A Nanobody Against Campylobacter Mu-like Prophage Protein gp16

An aspartate projects from a helix of the Mu-like prophage protein gp16 of Campylobacter, placing a negative charge beside a row of leucines. This face of the target is the site addressed by a 114-residue nanobody, the binder.

Target sequence: MTKTDIEALKKDYIKLIQTLKTSKFPDDDSRYMYMQANFGKTSLKDMNIDELRTMLDFLGGRLWHRKKKNPNEKATKKQIIMMGEIWKEVARNKTGLALRNFVARVCKRSAPLHLEYLNKEEASTVIIALRRWKNAEQQRDI

Starting binder sequence: QVQLQESGGGLVQAGGSLRLSCAASGSESSIDRMGWYRQAPGKQREFVAISLSVITFYAGSVKGRFTISRDNAKNTVYLQMNSLEPEDTAVYYCNVQWDNDRYWGQGTQVTVSA

Folding the sequences together gives this model.
């Protein structure tokens, strides 16, 4: 592919992400956290084609030409930190057992003993669920 | 200002085909994105297909059976639906967008009988 073909393709992927983003993200901050945790980036324009395709898989389930990447890729350190930080803000019972029970409900399976054994998609889903909870608590303070 | 005229829905037996059309009028600007969504009874509206400048993108459930195309001179988008299944029964909505403005059609019913 030429440079011009790649730039046109990236433009279309970015437009598609903008079109589909509300399917998974309750707000822009949740999208920025996802991008930062998974790719180390906060702008779609800085993402490469493989990163954009990975984000589209998350938003739309599956791209036409792709199998899912390694579904066992482990959660990043950033994702683990983000889970802990939001948990402290929203949870009344801050015990590790309570967090694991929350994770088990969100992921619909037994939570691993250590949260770094979650895969990247599971960790992203948990972070988004915690953001939804935080947003609901902030609406009550009004 | 922009108006969307959808057509081509109807009743068809499983395995059959339908072709939906959506013509946009009321603006002379080029349309940036054109696509199709559908909503089955009791379900949320879901993405079906979208045409962008370089790519077309399909929901996994319709891949290989549905084809989106567009005629930019007529500001018209089409959805060719082949090998229809009862699960494709829904109201199909045309969606067009340029800049930050989104426009929806009124919907056209597609019913696929067993």

Residues are numbered sequentially along each chain, not by an antibody convention. All structures and effects described here come from computational prediction, and none has been measured.

In the starting model, the binder's CDR2 makes most of the contact. The backbone of Ser53, Val54 and Ile55 hydrogen-bonds to that aspartate, target Asp12, while binder Phe47, Ile50, Leu52 and Phe57 cover the patch formed by target Leu16 and Leu20. From CDR1, Asp32 forms a salt bridge with target Lys15, and Arg33 reaches target Lys15 and Thr19. Each variant is made from, and compared with, the best design so far, called the working design.

1. The variant I55Y is predicted to destabilize binding. Binder Ile55 rests against target Asp12 and Tyr13 while its backbone bonds to Asp12. With tyrosine, the model finds no reliable placement for the binder. A likely reason is that a large ring cannot fit where the main chain approaches the helix so closely. Ile55 is retained.

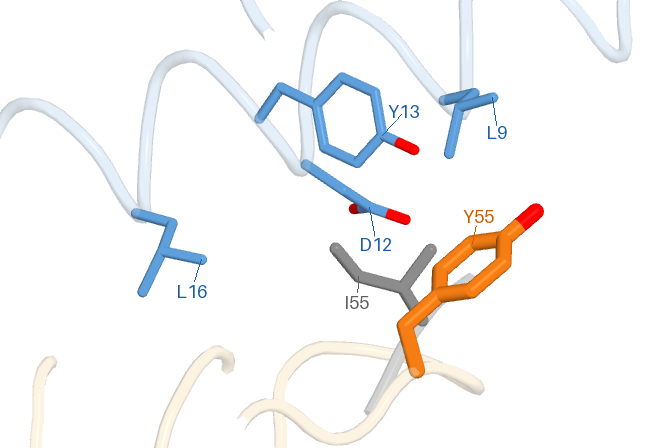
The I55Y mutation, with the old side chain in gray, the new one in orange, and target Leu9, Asp12, Tyr13 and Leu16 in blue. Only one of the repeated predictions is pictured each time, with dashes for its possible hydrogen bonds; the description keeps to bonds found in a majority of the models.

2. With L52H in place, the target is predicted to be engaged less well than by the working design. Leu52, in CDR2, lies against target Asp12, Lys15 and Leu16, whereas the histidine variant has no well-defined binding mode. Leucine suits a surface made partly of another leucine and the hydrocarbon stem of a lysine, and a flat, polar imidazole probably matches it poorly. Leu52 stays.

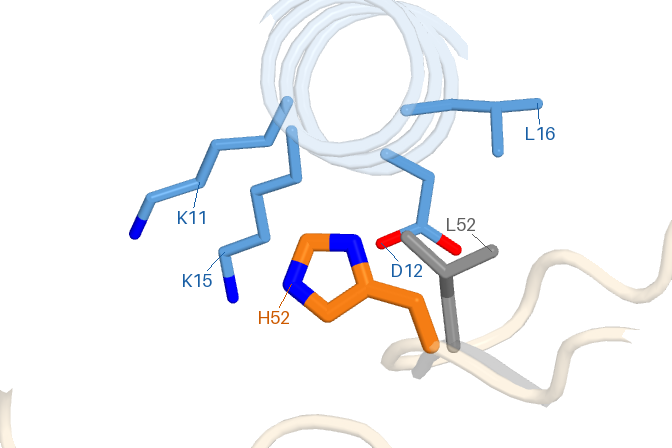
L52H, superimposed on the earlier design's pose, with target Lys11, Asp12, Lys15 and Leu16.

3. The computed change in binding for I55V is an increase. Binder Val55 keeps the backbone hydrogen bond to target Asp12 and the packing against target Asp12 and Tyr13, so the contacts alone do not explain the gain. Valine preserves isoleucine's branch at the β-carbon but is one carbon smaller, which may ease a tight fit. The working design now carries Val55.

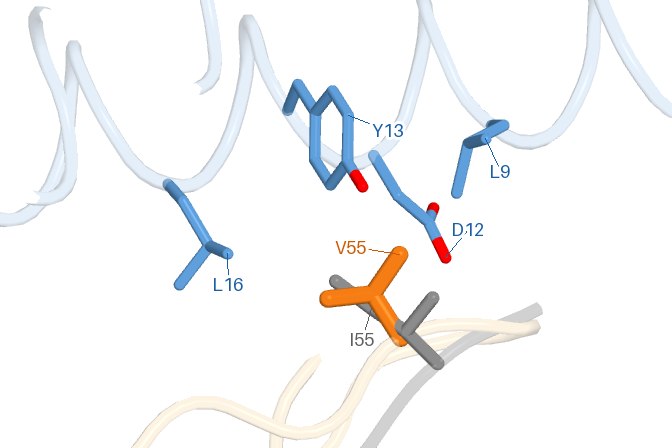
I55V beside target Leu9, Asp12, Tyr13 and Leu16.

4. What S53N does to predicted binding is leave it about as it is. Binder residue 53 bonds to target Asp12 through its backbone, whether it is serine or asparagine. Exchanging one small polar side chain for another apparently leaves that main-chain contact undisturbed. The working design keeps Ser53.

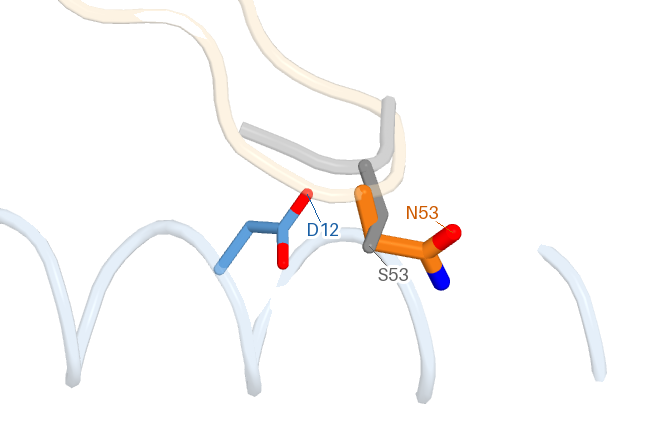
S53N beside target Asp12.

5. For V55L, the modelled verdict is less stable binding. Binder Val55 sits against target Asp12 and Tyr13, but the leucine variant cannot be placed with confidence. Leucine is the same size as isoleucine, which did give a defined complex, but branches one carbon farther out. Together with the tyrosine result, this suggests a preference for a compact, β-branched side chain. Val55 remains.

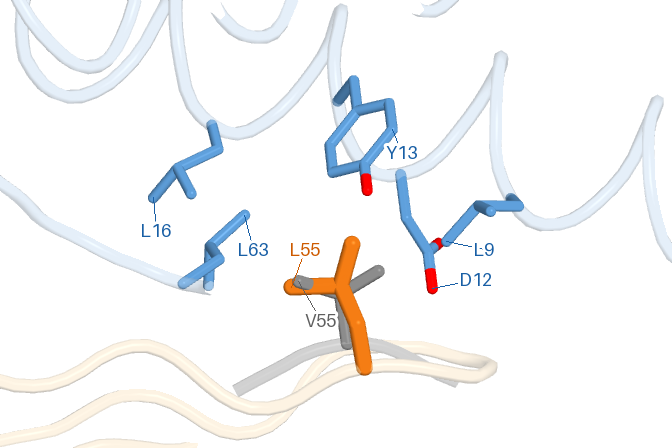
V55L among target Leu9, Asp12, Tyr13, Leu16 and Leu63.

6. With F57Y in place, the modelled binder engages the target better than the working design does. Phe57, in CDR2, packs against target Leu16, Leu20 and Leu56. Tyrosine keeps these contacts, extends them to target Gly61, Arg62 and Leu63, and hydrogen-bonds to the backbone of target Leu56 and Gly61. Its neighbors also form main-chain bonds with the target strand: binder Thr56 pairs with target Trp64, and binder Tyr58 pairs with target Arg62 while leaning on Trp64. The added hydroxyl plausibly anchors the ring and aligns this stretch of CDR2 with the strand. Tyr57 is carried forward.

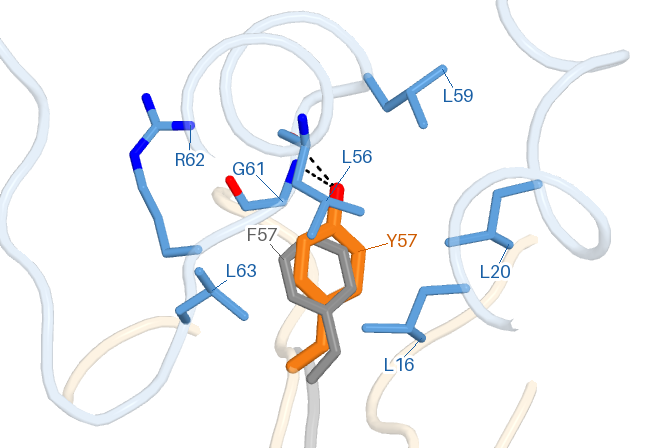
F57Y with target Leu16, Leu20, Leu56, Leu59, Gly61, Arg62 and Leu63.

7. For L52P, V55L and Y58D together, the predicted change in binding is a large decrease. In the working design, Leu52 and Val55 lie on the target helix around Asp12, and Tyr58 meets the target strand at Arg62 and Trp64. The variant yields no dependable complex. Proline restricts the backbone, aspartate replaces an aromatic surface with a charge, and V55L is already unfavorable alone, so the loss cannot be assigned to one mutation. None is kept.

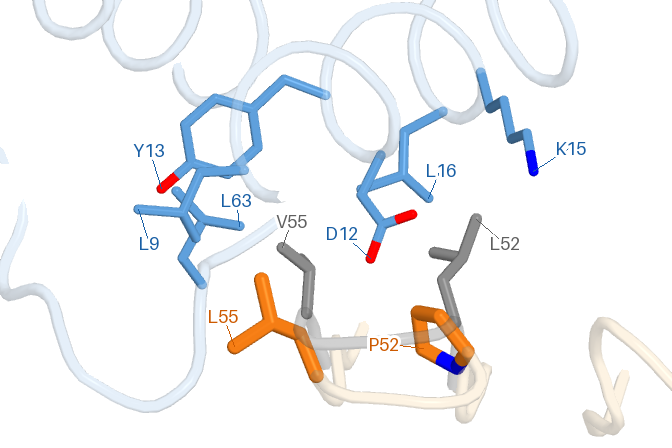
V55L and L52P, overlaid on the earlier design's pose, near target Asp12, Tyr13, Lys15 and Leu16.

8. What S53Y does to modelled binding is weaken it greatly. Binder Ser53 contacts target Asp12 only through its backbone, yet with tyrosine the binder's position becomes uncertain. Since asparagine is tolerated here, the rigid bulk of the ring may be crowding the turn or changing its shape. A residue that binds through its main chain can still have side-chain requirements. Ser53 is retained.

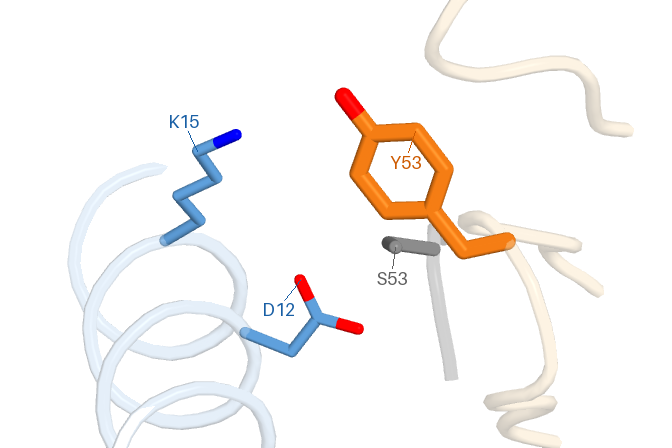
S53Y, superimposed on the earlier design's pose, with target Asp12 and Lys15.

9. The variant R33L is predicted to be strongly stabilizing for binding. In the working design, Arg33 of CDR1 hydrogen-bonds to target Thr19. Leucine gives up that bond and instead packs against target Lys15 and Thr19. Binder Asp32 also settles against Lys15, although it comes near the like charge of target Asp12. The gain probably comes from removing a positive charge beside the lysine and supplying a nonpolar partner for its stem and for the threonine methyl group. Leu33 joins the working design.

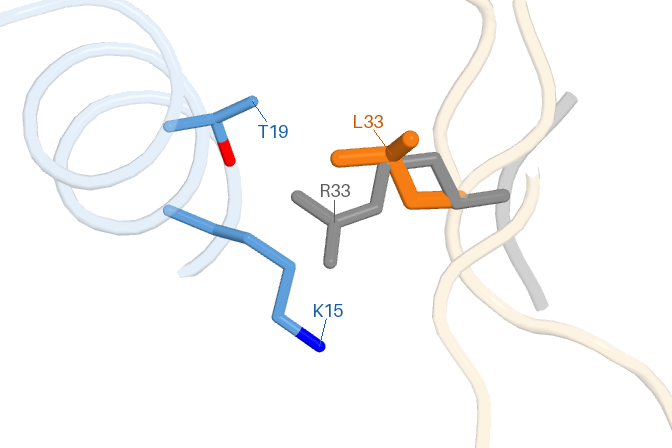
R33L beside target Lys15 and Thr19.

10. With L33Q, V54L and V55I in place, predicted engagement of the target is far poorer. Binder Gln33 only grazes target Lys15 and Thr19, where leucine packed. Binder Leu54 touches target Ala8 but loses valine's contact with Leu9, while Ile55 makes the same contacts as Val55. Elsewhere, binder Asp32 stops packing against target Lys15, and binder Thr56 loses its main-chain bond to target Trp64. Reduced packing at position 33 and reversal of the favorable I55V are both plausible causes, though this variant does not separate them. The working design is unchanged.

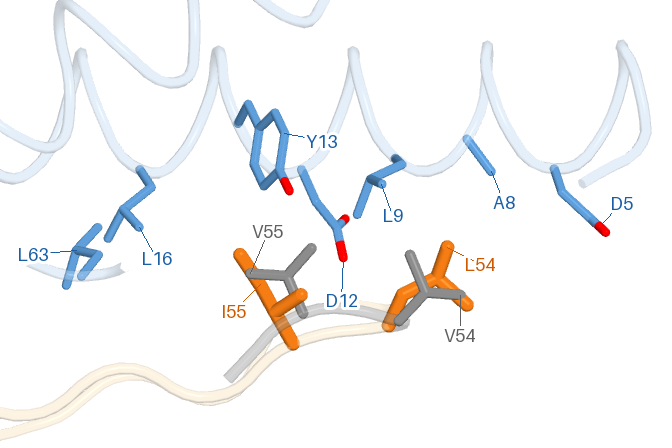
V55I and V54L near target Ala8, Leu9, Asp12 and Tyr13.

11. The computed change in binding for T56E is a decrease. Binder Glu56 keeps threonine's main-chain pairing with target Trp64, adds packing against Trp64 and Arg66, and forms a salt bridge with that arginine. The backbone of binder residues 52 to 54 also bonds to target Arg66. However, binder Val55 leaves target Tyr13, and the main-chain bond between binder Gly60 and target Gly60 is lost. These losses may outweigh the gains, but the contacts do not settle the matter. Thr56 stays.

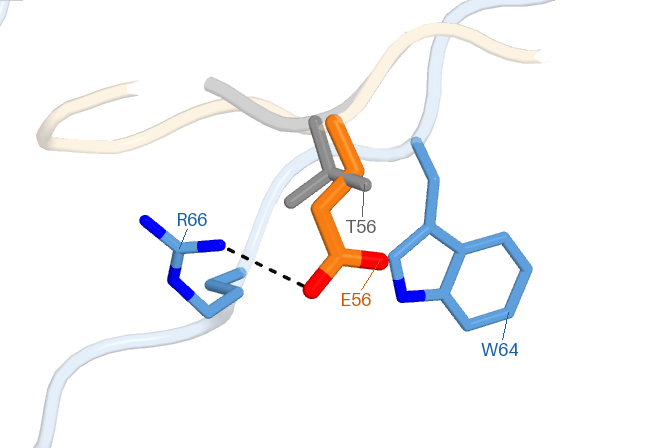
T56E beside target Trp64 and Arg66.

12. What L52V, S53D and Y57H jointly do to predicted binding is weaken it severely. No credible arrangement of the two proteins emerges, so any explanation rests on the old contacts. Valine may fall short of target Lys15 and Leu16, aspartate brings a negative charge next to target Asp12, and histidine probably cannot both cover the target's leucines and reach its backbone as binder Tyr57 does. Their separate shares are unknown, and all three are discarded.

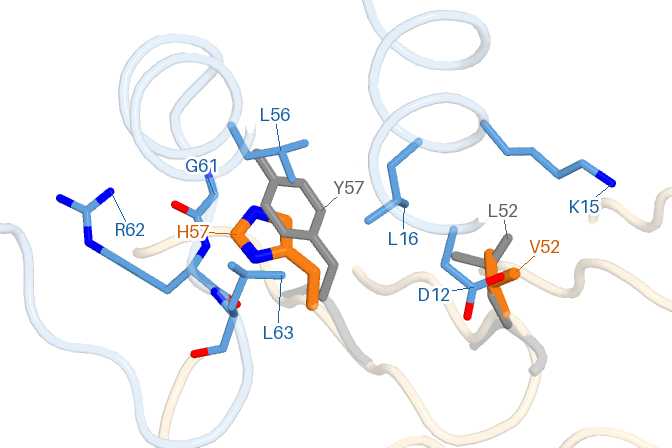
Y57H and L52V, overlaid on the earlier design's pose, near target Asp12, Lys15, Leu16, Leu56 and Gly61.

13. The variant combining S53K, V54L and T56E is predicted to stabilize binding. Binder Lys53 and Leu54 keep their backbone bonds to target Asp12 and add others to target Arg66, and Leu54 packs against target Ala8 and Leu9 as valine did. Binder Glu56 still pairs with target Trp64, now packs against it, and forms a salt bridge with Arg66, which also bonds to binder Ser51 and the backbone of Leu52. Binder Val55 gains target Leu63 but loses Tyr13 and its backbone bond to Asp12, and binder Asp32 no longer packs against target Lys15. Because T56E alone is unfavorable despite the same salt bridge, the gain appears to need one or both of its companions. Lysine may offset the added negative charge, or leucine may seat the loop better. All three mutations enter the working design.

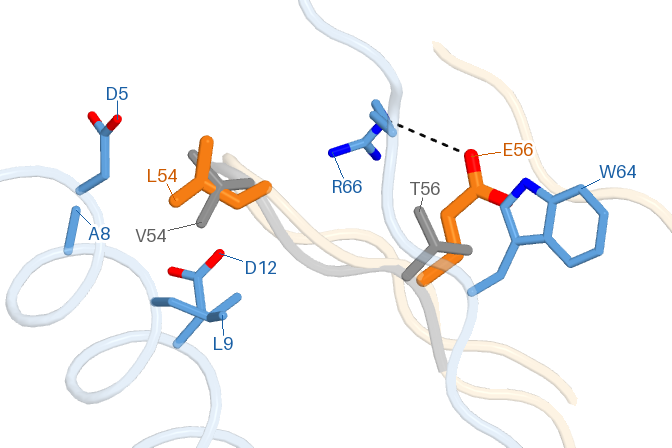
V54L and T56E with target Asp5, Ala8, Leu9, Asp12, Trp64 and Arg66.

14. With I50V, L52F and Y58S in place, the target is expected to be engaged far less well. In the working design, Ile50 covers target Leu16 and Leu20, Leu52 fits against target Asp12, Lys15 and Leu16, and Tyr58 pairs with the backbone of target Arg62. The variant has no reliably defined interface. Valine may leave a gap, phenylalanine may crowd the helix, and serine may support the strand pairing less well, but none is tested alone. The mutations are dropped.

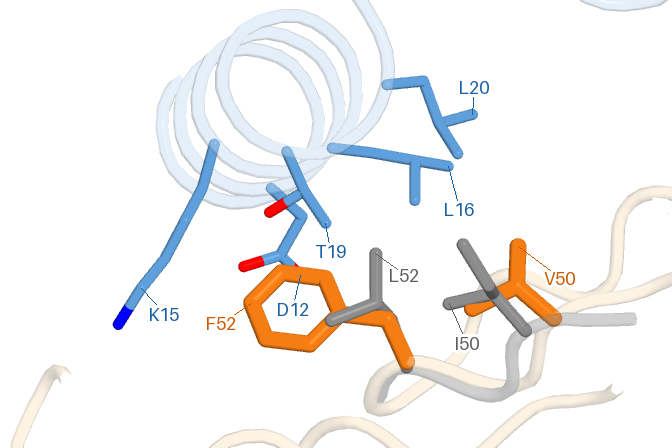
L52F and I50V with target Asp12, Lys15, Leu16, Thr19 and Leu20.

15. The predicted change in binding for E28S is essentially none. Neither glutamate nor serine at this CDR1 position makes lasting contact with the target, which is consistent with its charge mattering little. Glu28 is retained.

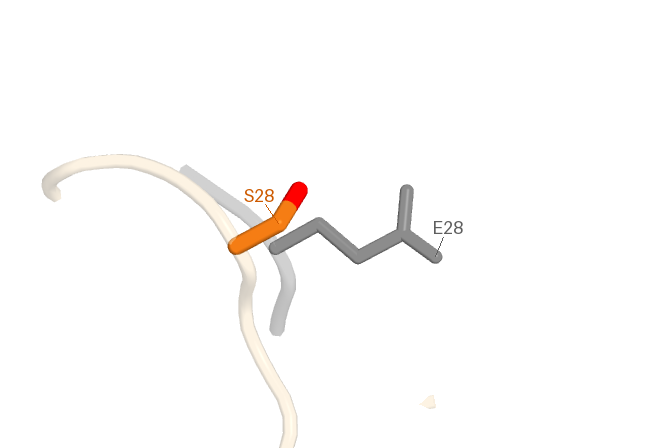
E28S, with no target residue near enough to be drawn.

16. What W98Q does to computed binding is leave it much the same. Binder residue 98, in CDR3, has no persistent target contact as either tryptophan or glutamine. Its neighbor Gln97 gains a hydrogen bond to target Thr19, without evident benefit. Trp98 stays.

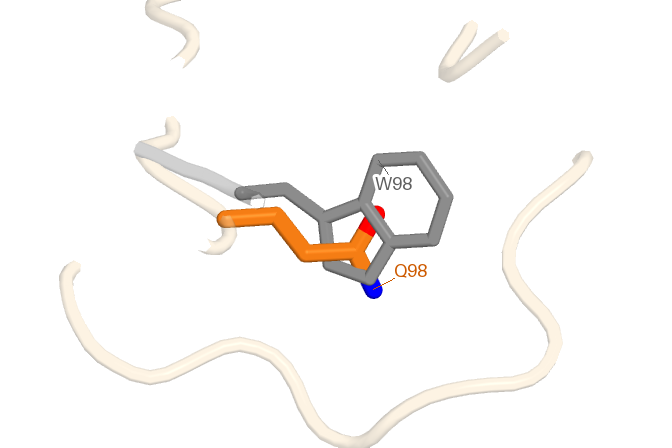
W98Q, with no target residue within drawing range.

The best design overall is that of variant 13, which carries R33L, S53K, V54L, I55V, T56E and F57Y. It is predicted to bind far better than the starting nanobody, and its interface is modelled with confidence.

Final binder sequence: QVQLQESGGGLVQAGGSLRLSCAASGSESSIDLMGWYRQAPGKQREFVAISLKLVEYYAGSVKGRFTISRDNAKNTVYLQMNSLEPEDTAVYYCNVQWDNDRYWGQGTQVTVSA

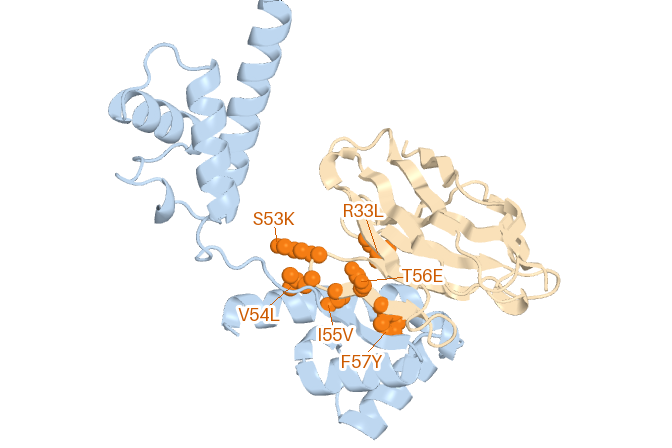
The whole final complex, with the target in pale blue, the binder in pale orange, and side chains that differ from the start as orange spheres.

The predictions favor a binder whose CDR2 covers the target helix and pairs with the adjacent strand. Position 57 is best served by tyrosine, which combines packing against the target's leucines with hydrogen bonds to its backbone. Ile50 and Leu52 supply aliphatic surface around target Leu16, and position 55 prefers small, β-branched valine. In CDR1, leucine at 33 suits target Lys15 and Thr19 much better than arginine does.

The favored designs also preserve main-chain bonds, from binder residues 53 and 54 to target Asp12 and from binder residues 56 and 58 to target Trp64 and Arg62. Lys53, Leu54 and Glu56 are favored as a set that engages target Arg66, whereas Glu56 alone is not. The models argue against tyrosine at 53 or 55, leucine at 55 and histidine at 52, and every combination that replaces Leu52 also fares poorly. The mutations at binder positions 28 and 98, which lie off the interface, offer no predicted gain.